Nanobody substitutions against a DUF5701 family protein

The target was a DUF5701 family protein from the Terrabacteria group: MAPYRPIEQVVLPRPDAYLLLDVDRGEEFRGVRPEEALPTVLGRGRSPLTIEEGVAVVTHTPELLEKNRCFMLSGSRRGDRRVPAMWISERAPKLGWCWDGNPHDWLGVASAGSRRG

The starting nanobody, numbered sequentially like the target, was: QVQLAETGGGLVQPGGARTLSCAASESISSFDIIGWYRQAPGKPRELVAEIYLDGSTEYGDSLKGRFTISRDNAANTVNLQMNNLAPEDTALYYCNAHRPRPFRDDEYWGQGTQVTVSS

The two are predicted to dock like this:
């Protein structure tokens, strides 16, 4: 099984520290199949968050992740139809995955406007 | 809660065929993904095949063509047809089902059924 890695369309400034600007949890994409949502995000010039970025954002801004305002991290994939996601389980953030063909009504698609490093 | 039951295991000669069946205590249409994994002694568990709710499938490396996964909605089972079996296919075969939800278990496993290929 391959590990999750940033997708080709995600260009990271460098491996050190950098800023994520204009982060959005993408609630408009609830009820939209993730495989259809990603092209829309990219077409708007936005970049989907990676797993590492999602964890960092939730660590610094825990209130971004609410019971029915969870989100996918479409910036990281492993070559199958699984999309990483963060949600609340047992009163804590959990990292899991969802099928990119399911129009989940409780998951958005997290993205940023830019990365600055 | 959700229970998965595998049947169809047993002893098979090399070159033989066998069909495994996974029955679920809930409708198989309630899961995004149902699949089969296997584990041989001393090895990590590995994907054999999985089928998504829309009917698309994925197979473990080099298993496509020999192994075929399918849904039987009338029987409420997910079946694995295995052809041209070889000793390296000897393993405990597990059914797995996945349905992500907040505040709930999202993954379920059966107890497994043993397939043994020997001459």
């Amino acid at each position: 099984m391959a590990p999750y890695r940033p997708i080709e369309q995600v260009v990271l400034p460098r491996p050190d520290a950098y800023l994520l600007l204009d982060v959005d949890r993408g609630e408009e994409f609830r009820g939209v199949r993730p495989e259809e949502a990603l092209p829309t995000v990219l077409g708007r010039g936005r970049s989907p968050l990676t797993i590492e970025e999602g964890v960092a954002v939730v660590t610094h801004t825990p209130e971004l992740l609410e019971k029915n305002r969870c989100f996918m991290l479409s910036g990281s994939r492993r070559g199958d139809r699984r999309v990483p996601a963060m949600w609340i389980s047992e009163r804590a953030p959990k990292l899991g995955w969802c099928w990119d063909g399911n129009p989940h009504d409780w998951l958005g698609v997290a993205s940023a406007g830019s990365r600055r490093g | 809660q959700v229970q998965l039951a595998e049947t169809g295991g047993g002893l098979v000669q090399p070159g033989g065929a066998r069909t495994l069946s996974c029955a679920a205590s809930e409708s198989i249409s309630s899961f995004d993904i149902i699949g089969w994994y296997r584990q041989a002694p001393g090895k990590p568990r590995e994907l054999v095949a999985e089928i998504y709710l829309d009917g698309s499938t994925e197979y473990g490396d080099s298993l496509k063509g020999r192994f075929t996964i399918s849904r039987d909605n009338a029987a409420n089972t997910v079946n694995l047809q295995m052809n041209n079996l070889a000793p390296e296919d000897t393993a405990l075969y597990y059914c797995n089902a996945h349905r992500p939800r907040p505040f709930r278990d999202d993954e379920y496993w059966g107890q497994g059924t043993q397939v043994t290929v020997s001459s």

Every structure and binding outcome here was computed, and none was measured.

Step 1. With p.Asp32Glu/p.Tyr52Phe/p.Pro102Thr/p.Asp106Ala, the predicted grip on the target loosened sharply. In the starting binder, Asp32 in CDR1 and Tyr52 in CDR2 lay against target Trp99, while Pro102 and Asp106 in CDR3 touched target Trp106 and Trp87, respectively. The variant had no reliable pose, so we could not trace the loss to any one substitution.

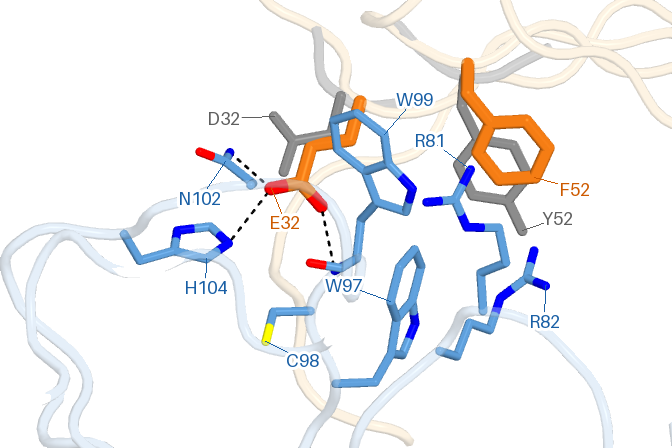
Binder p.Asp32Glu/p.Tyr52Phe near target Arg81, Trp99 and Asn102, with old side chains gray, new ones orange and target residues blue. These views use one predicted model apiece and draw its polar contacts as dashes; only those that persist from model to model count as bonds in the text.

Step 2. For p.Glu50Gln/p.His98Val/p.Pro102Met/p.Phe103Asn, predicted binding fell far below the current lead, still the starting design. Binder Glu50 had formed a salt bridge with target Arg82, His98 a hydrogen bond to the backbone of target Trp97, and Phe103 contacts with target Lys67 and Ile88. No trustworthy complex emerged, though losing a charge and both rings may have contributed.

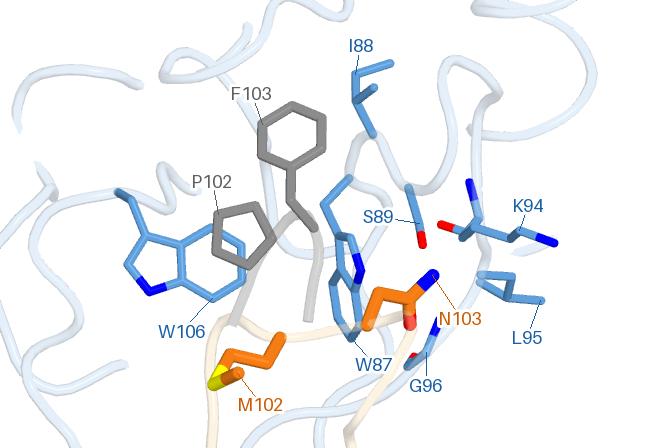
Binder p.Phe103Asn/p.Pro102Met, overlaid on the earlier pose, with target Trp87, Ile88 and Trp106.

Step 3. After p.Phe103Asp/p.Glu107Asn, the computed affinity was higher, and this variant became the current lead. Binder Asp103 only grazed the target, and position 107 made no lasting contact in either form. However, binder Asp105 now met target Trp87 and formed a salt bridge with target Lys94. A CDR3 rearrangement perhaps outweighed the loss of binder His98's hydrogen bond.

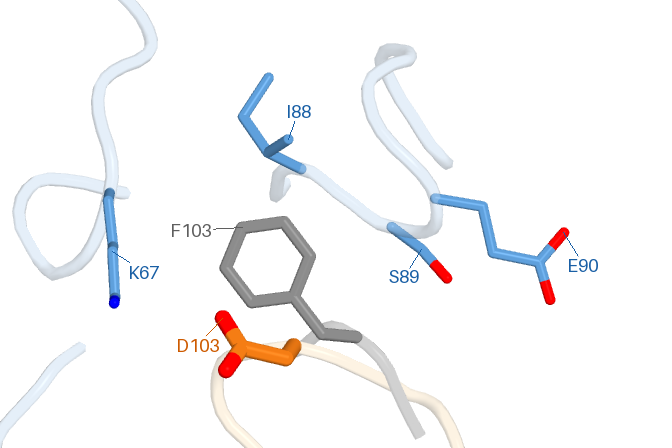
Binder p.Phe103Asp beside target Lys67, Ile88, Ser89 and Glu90.

Step 4. The p.Asp103Tyr/p.Asp105Glu variant was expected to bind more weakly than the current lead. Binder Tyr103 reached target Lys67 and made a backbone hydrogen bond with target Glu90. But the longer Glu105 lacked the salt bridge to target Lys94, and binder Arg101 lost its backbone bond to target Trp87. In this loop, the new contacts apparently did not repay those losses.

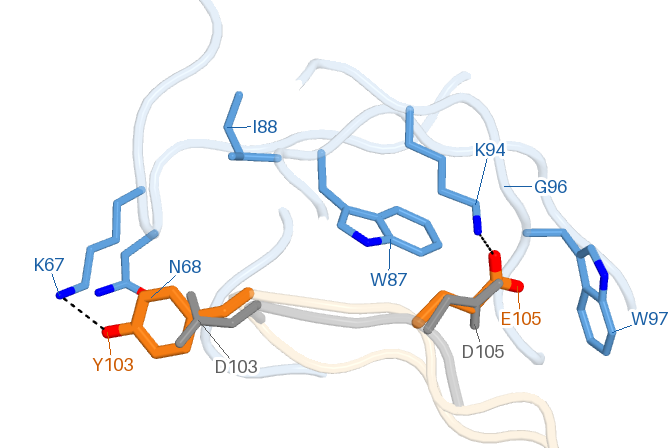
Binder p.Asp105Glu/p.Asp103Tyr with target Lys67, Trp87 and Lys94.

Step 5. In the model, p.Tyr52Trp/p.Asp54Ser made the binder much less sticky. Both original CDR2 residues had touched target Trp99 and Arg81, with Asp54 pairing with the arginine's positive charge. No dependable pose remained. A bulkier ring, the missing acid or both could have been responsible.

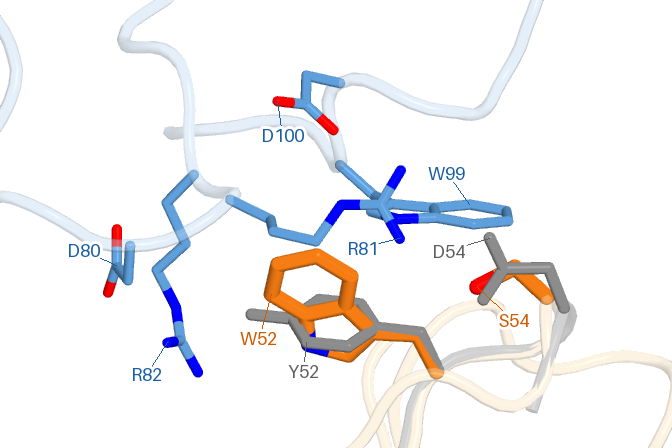
Binder p.Tyr52Trp/p.Asp54Ser, overlaid on the earlier pose, near target Arg81, Arg82 and Trp99.

Step 6. The modelled grip of p.Asp32Glu/p.Asp54Arg/p.Arg101Ala/p.Pro102Asn was far looser, and its placement was uncertain. Binder Asp32 had hydrogen-bonded to target Asn102, while Arg101 and Pro102 had met target Trp87 and Trp106. Replacing the acidic partner of target Arg81 with another arginine plausibly caused repulsion, but that substitution was not tested alone.

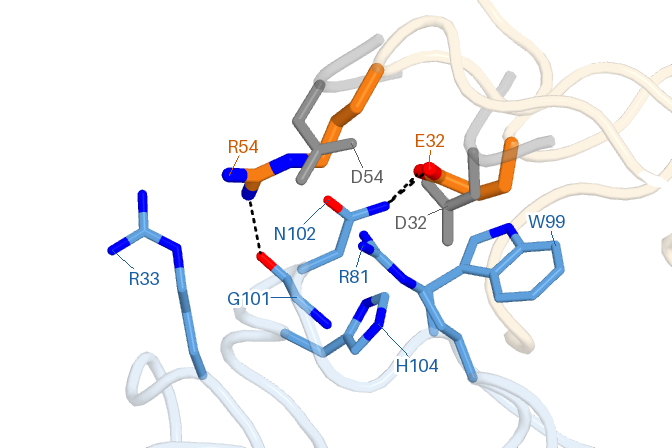
Binder p.Asp32Glu/p.Asp54Arg near target Arg81, Trp99 and Asn102.

Step 7. With p.Pro102Arg, predicted binding rose, giving a new lead. Proline had simply rested on target Trp106. Arginine kept that contact, hydrogen-bonded to target Asn68 and formed a salt bridge with the target's Asp105. The binder's own Asp105 also gained a backbone bond to target Ser89. A long, charged side chain apparently reached partners that proline could not.

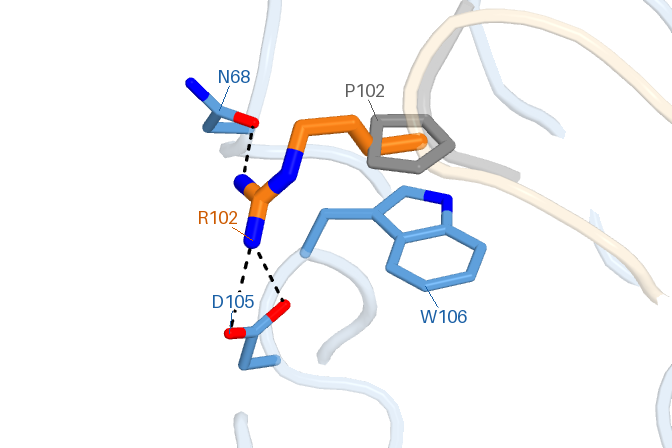
Binder p.Pro102Arg with target Asn68, Asp105 and Trp106.

Step 8. After p.Tyr52Lys/p.Arg102Met, the predicted affinity was much lower, with no convincing pose. Methionine could not reproduce binder Arg102's salt bridge, and lysine replaced a ring with a positive charge where Tyr52 had lain against target Arg81. Either could have mattered.

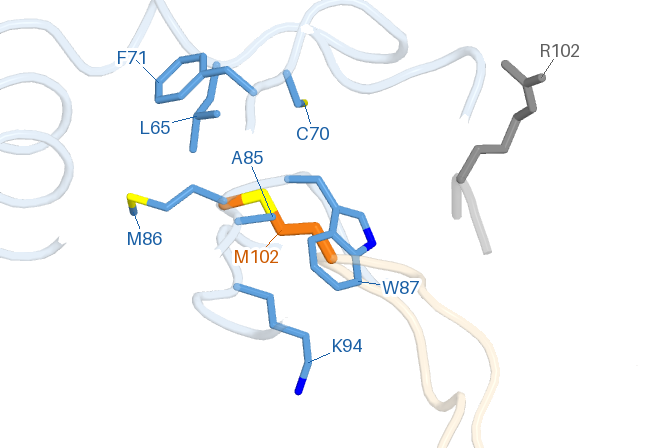
Binder p.Arg102Met, overlaid on the earlier pose, with target Cys70, Phe71 and Trp87.

Step 9. We could expect far weaker binding from p.Ile33Phe/p.Pro100Arg than from the current lead. Binder position 33 shifted from target Trp99 to Arg82 and Trp97, while Arg100 kept proline's partners and added target His104. Elsewhere, binder Asp54 approached the similarly charged target Glu35, and CDR3 lost backbone bonds to target Trp87 and Glu90. The larger side chains may have pushed the binder out of position.

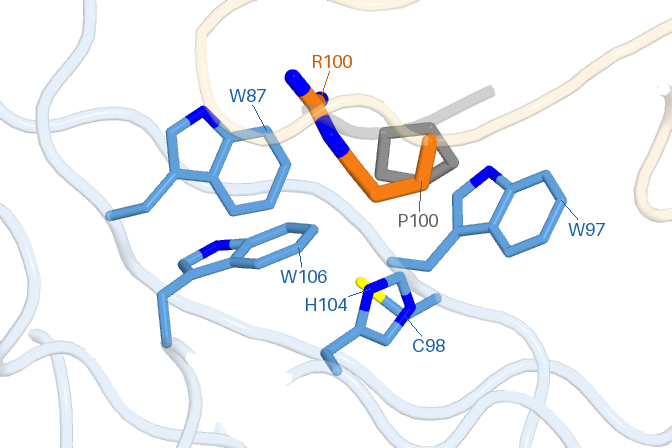
Binder p.Pro100Arg among target Trp87, Trp97, Cys98, His104 and Trp106.

Step 10. By prediction, p.Tyr52Arg/p.Arg104Tyr left the binder far less sticky, and no pose could be trusted. Binder Arg104 had only brushed the target, whereas Tyr52 had sat against target Arg81 and Trp99. This made the positive charge at 52 the likelier cause, as may also have been true with lysine.

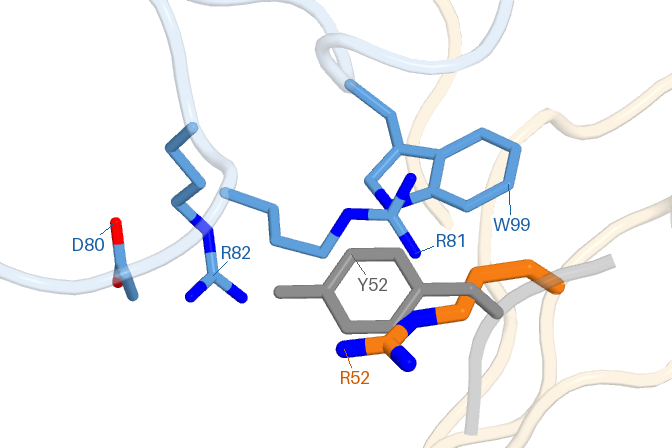
Binder p.Tyr52Arg near target Asp80, Arg81, Arg82 and Trp99.

Step 11. With p.Ile33Ser/p.Pro100Met/p.Asp103Tyr/p.Asp105Glu, the predicted grip tightened, and all four substitutions entered the current lead. The binder's small Ser33 scarcely touched the target, but Met100 added target Trp97 and His104 to proline's contacts with Trp87, Cys98 and Trp106. Binder Tyr103 nestled against target Lys67, Cys70, Trp87 and Trp106, hydrogen-bonding to Asn68 and, through its backbone, to Trp87. Binder Glu105 traded the salt bridge with target Lys94 for a bond to the Trp97 backbone.

The same substitutions at 103 and 105 had fared worse in step 4, so their value seemed to depend on the surrounding residues. Flexible, nonpolar methionine plausibly suited the tryptophan cluster, though no substitution could take sole credit.

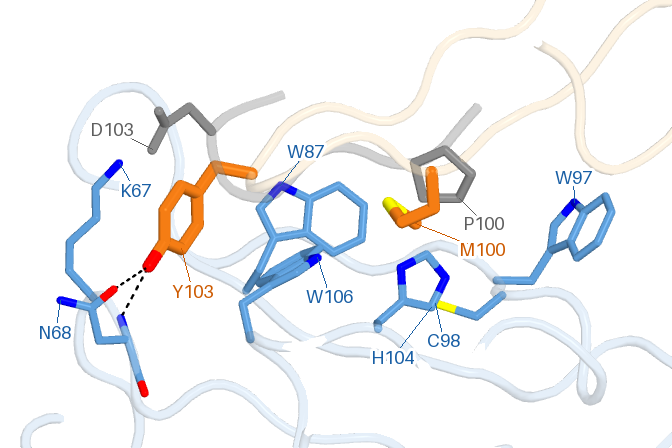
Binder p.Asp103Tyr/p.Pro100Met with target Lys67, Asn68, Trp87, Trp97 and Trp106.

Step 12. For p.Leu53Phe/p.Arg102Lys/p.Tyr103His/p.Glu105Asp, computed binding dropped steeply. Binder Phe53 still met target Trp99, but Lys102 lacked the salt bridge to target Asp105. The smaller His103 lost target Asn68 and Cys70, and the binder's shortened Asp105 no longer reached the target's Trp97 backbone. These chemically modest changes seemed to add up to a thinner CDR3 interface.

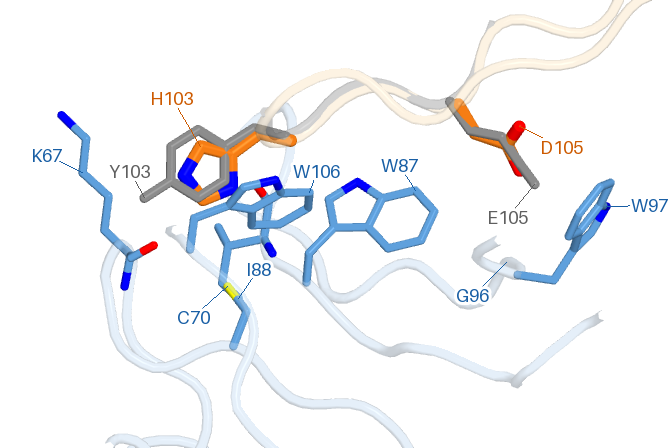
Binder p.Tyr103His/p.Glu105Asp with target Lys67, Cys70, Trp87 and Trp97.

Step 13. After p.Asp32Val/p.Tyr103Phe, the modelled affinity was much lower. Binder Val32 still touched target Trp99 but could not hydrogen-bond to Asn102. Binder Phe103 kept much of tyrosine's packing but lost the bonds to target Asn68 and Trp87. Removing polar anchors from two loops at once was a plausible cause.

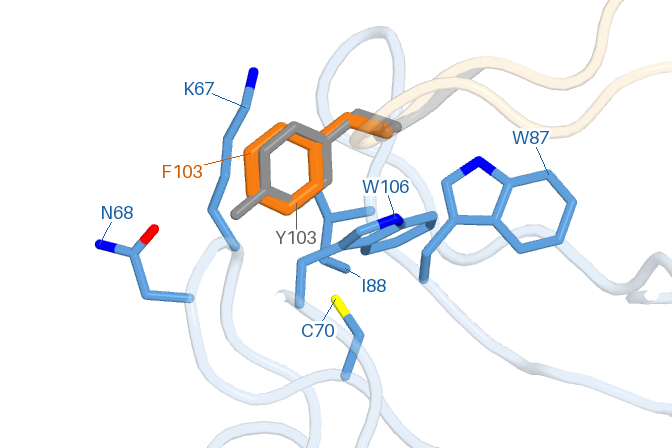
Binder p.Tyr103Phe with target Lys67, Asn68, Cys70 and Trp106.

Step 14. The p.Tyr52Phe variant was predicted to bind on par with the current lead and was not kept. The binder's ring still lay against target Arg81 and Trp99, and now touched Trp97 too. The hydroxyl thus appeared dispensable, suggesting that this substitution alone did not explain step 1.

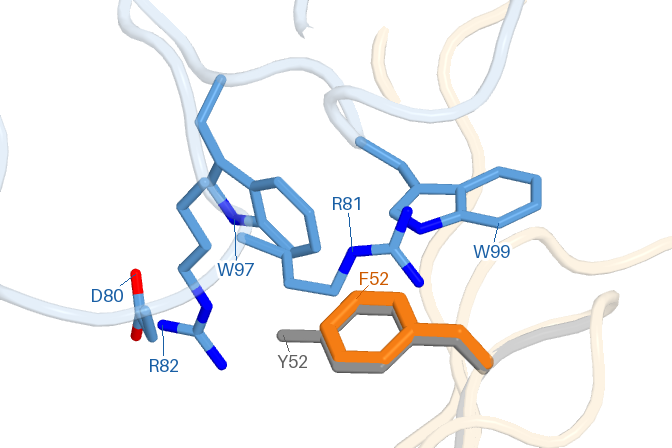
Binder p.Tyr52Phe with target Arg81, Trp97 and Trp99.

Step 15. In the calculation, p.His98Met made the binder far less sticky. Binder His98 had both contacted and hydrogen-bonded to target Trp97, while methionine kept only the contact. Binder Glu105 also lost its bond to that residue's backbone, though it formed another to Trp97. Since this substitution stood alone, histidine clearly mattered to the prediction, perhaps as a flat, polar ring beside the tryptophan.

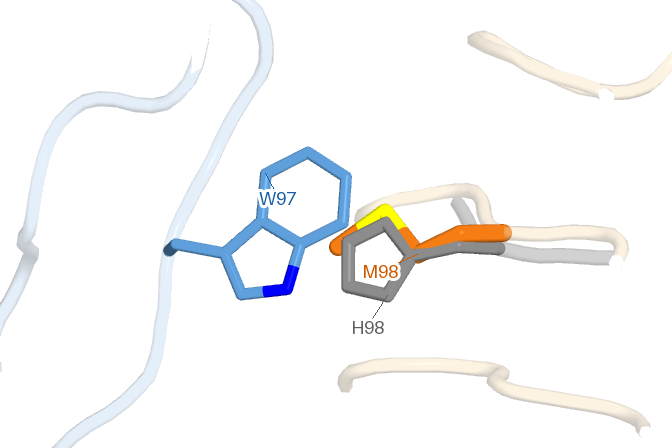
Binder p.His98Met beside target Trp97.

Step 16. With p.Arg101Ile, the predicted grip neither tightened nor loosened, and the lead stayed. Both side chains barely reached target Trp106, which probably explained why this CDR3 position could exchange a charged residue for a nonpolar one.

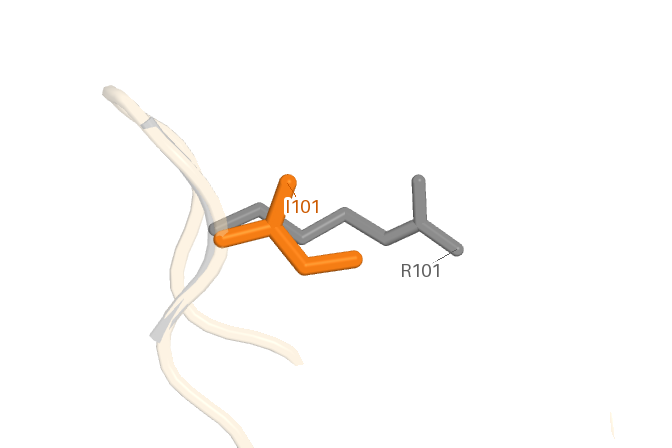
Binder p.Arg101Ile, with no target residue near enough to be drawn.

Step 17. For p.Ser33Thr/p.Tyr103Thr, predicted binding was down against the current lead. Binder position 33 still only grazed target Trp97. Binder Thr103 kept target Lys67 and gained a backbone bond to Ser89, but gave up Asn68, Cys70, Trp87 and Trp106. Threonine was presumably too short to fill that site.

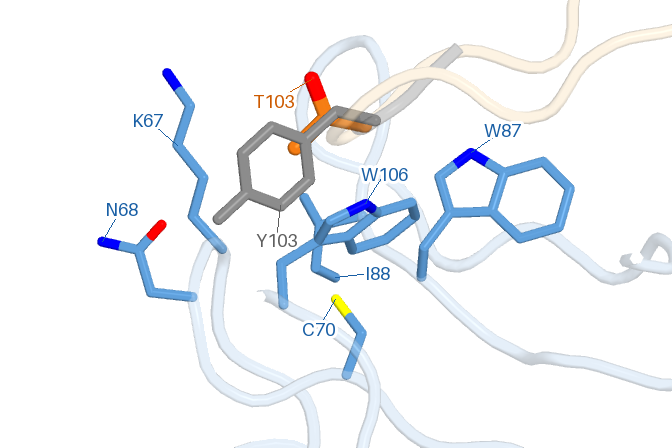
Binder p.Tyr103Thr with target Lys67, Asn68, Trp87 and Trp106.

Step 18. After p.Arg104Tyr, the computed affinity was about the same, so arginine stayed. Either residue only skimmed the target near Trp87, and a new backbone bond from binder Tyr103 to target Ser89 brought no evident benefit. This tolerance strengthened the case against the binder's Arg52 in step 10.

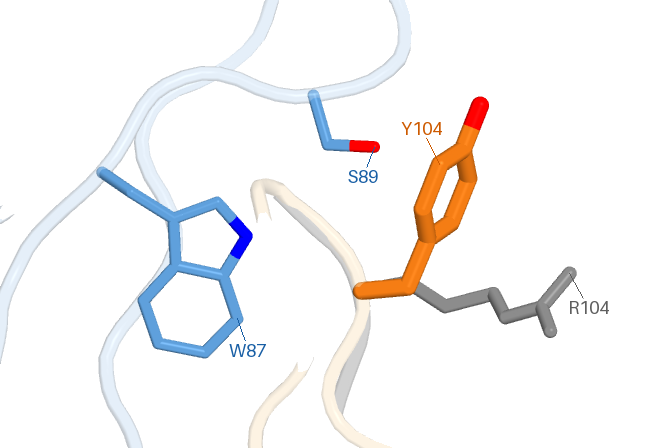
Binder p.Arg104Tyr near target Trp87 and Ser89.

Step 19. The p.Arg102Phe/p.Tyr103Leu variant was expected to match the current lead and did not replace it. The binder lost its salt bridge to target Asp105 and its bonds to Asn68. Yet both new residues lay against target Trp106, and Leu103 retained the packing and backbone bond with Trp87. Nonpolar contact may have compensated, although the contacts did not fully explain the tie.

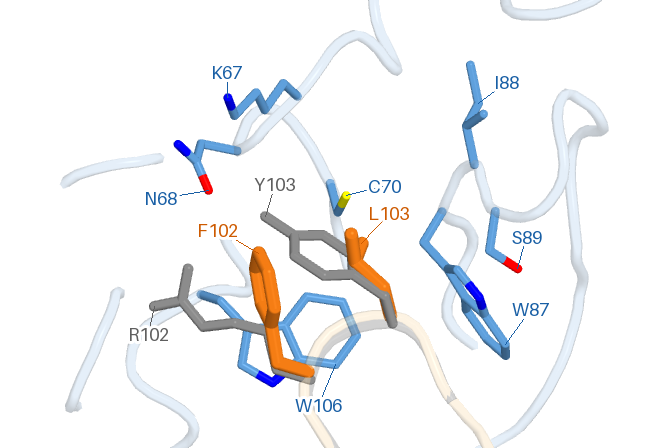
Binder p.Tyr103Leu/p.Arg102Phe with target Asn68, Trp87 and Trp106.

The best design was therefore that of step 11, carrying p.Ile33Ser/p.Pro100Met/p.Pro102Arg/p.Phe103Tyr/p.Asp105Glu/p.Glu107Asn relative to the start. It had a confidently modelled interface and far better predicted binding than the starting nanobody.

Its sequence was: QVQLAETGGGLVQPGGARTLSCAASESISSFDSIGWYRQAPGKPRELVAEIYLDGSTEYGDSLKGRFTISRDNAANTVNLQMNNLAPEDTALYYCNAHRMRRYREDNYWGQGTQVTVSS

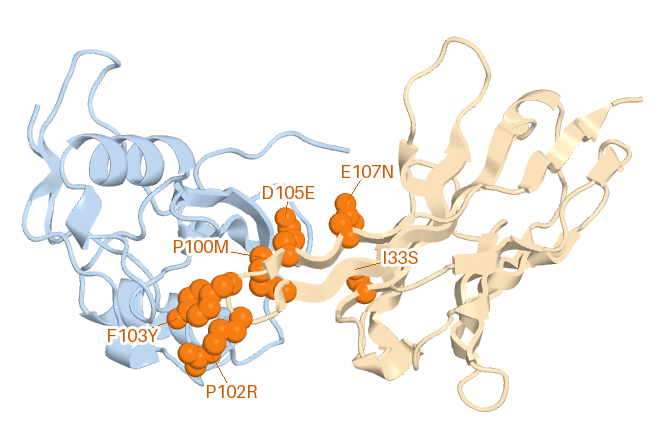
The final complex, with the target pale blue, the binder pale orange and side chains differing from the start as orange spheres.

What, then, did the predictions favor? Around target Arg81, Arg82 and Trp99, they favored keeping the binder's acidic Glu50 and Asp54, with tyrosine or phenylalanine at 52. Binder Tyr37, Leu53 and Ser56 completed that patch, and Asp32 bonded to target Asn102. Every variant that changed 32, 50 or 54, or put tryptophan or a positive charge at 52, fared much worse, though always alongside other substitutions.

Against target Trp87, Trp97 and Trp106, the predictions favored histidine at binder position 98 and the combination of Met100, Glu105 and a small Ser33. Binder Arg102 and Tyr103 added polar links to target Asp105 and Asn68, but a phenylalanine and leucine pair did about as well, so covering the tryptophans may have mattered more than any one of those links. Positions 101 and 104 tolerated the changes tested singly. In CDR3, the predictions argued against methionine at 98 and, less directly, against changes at 103 that gave up contact with target Trp87.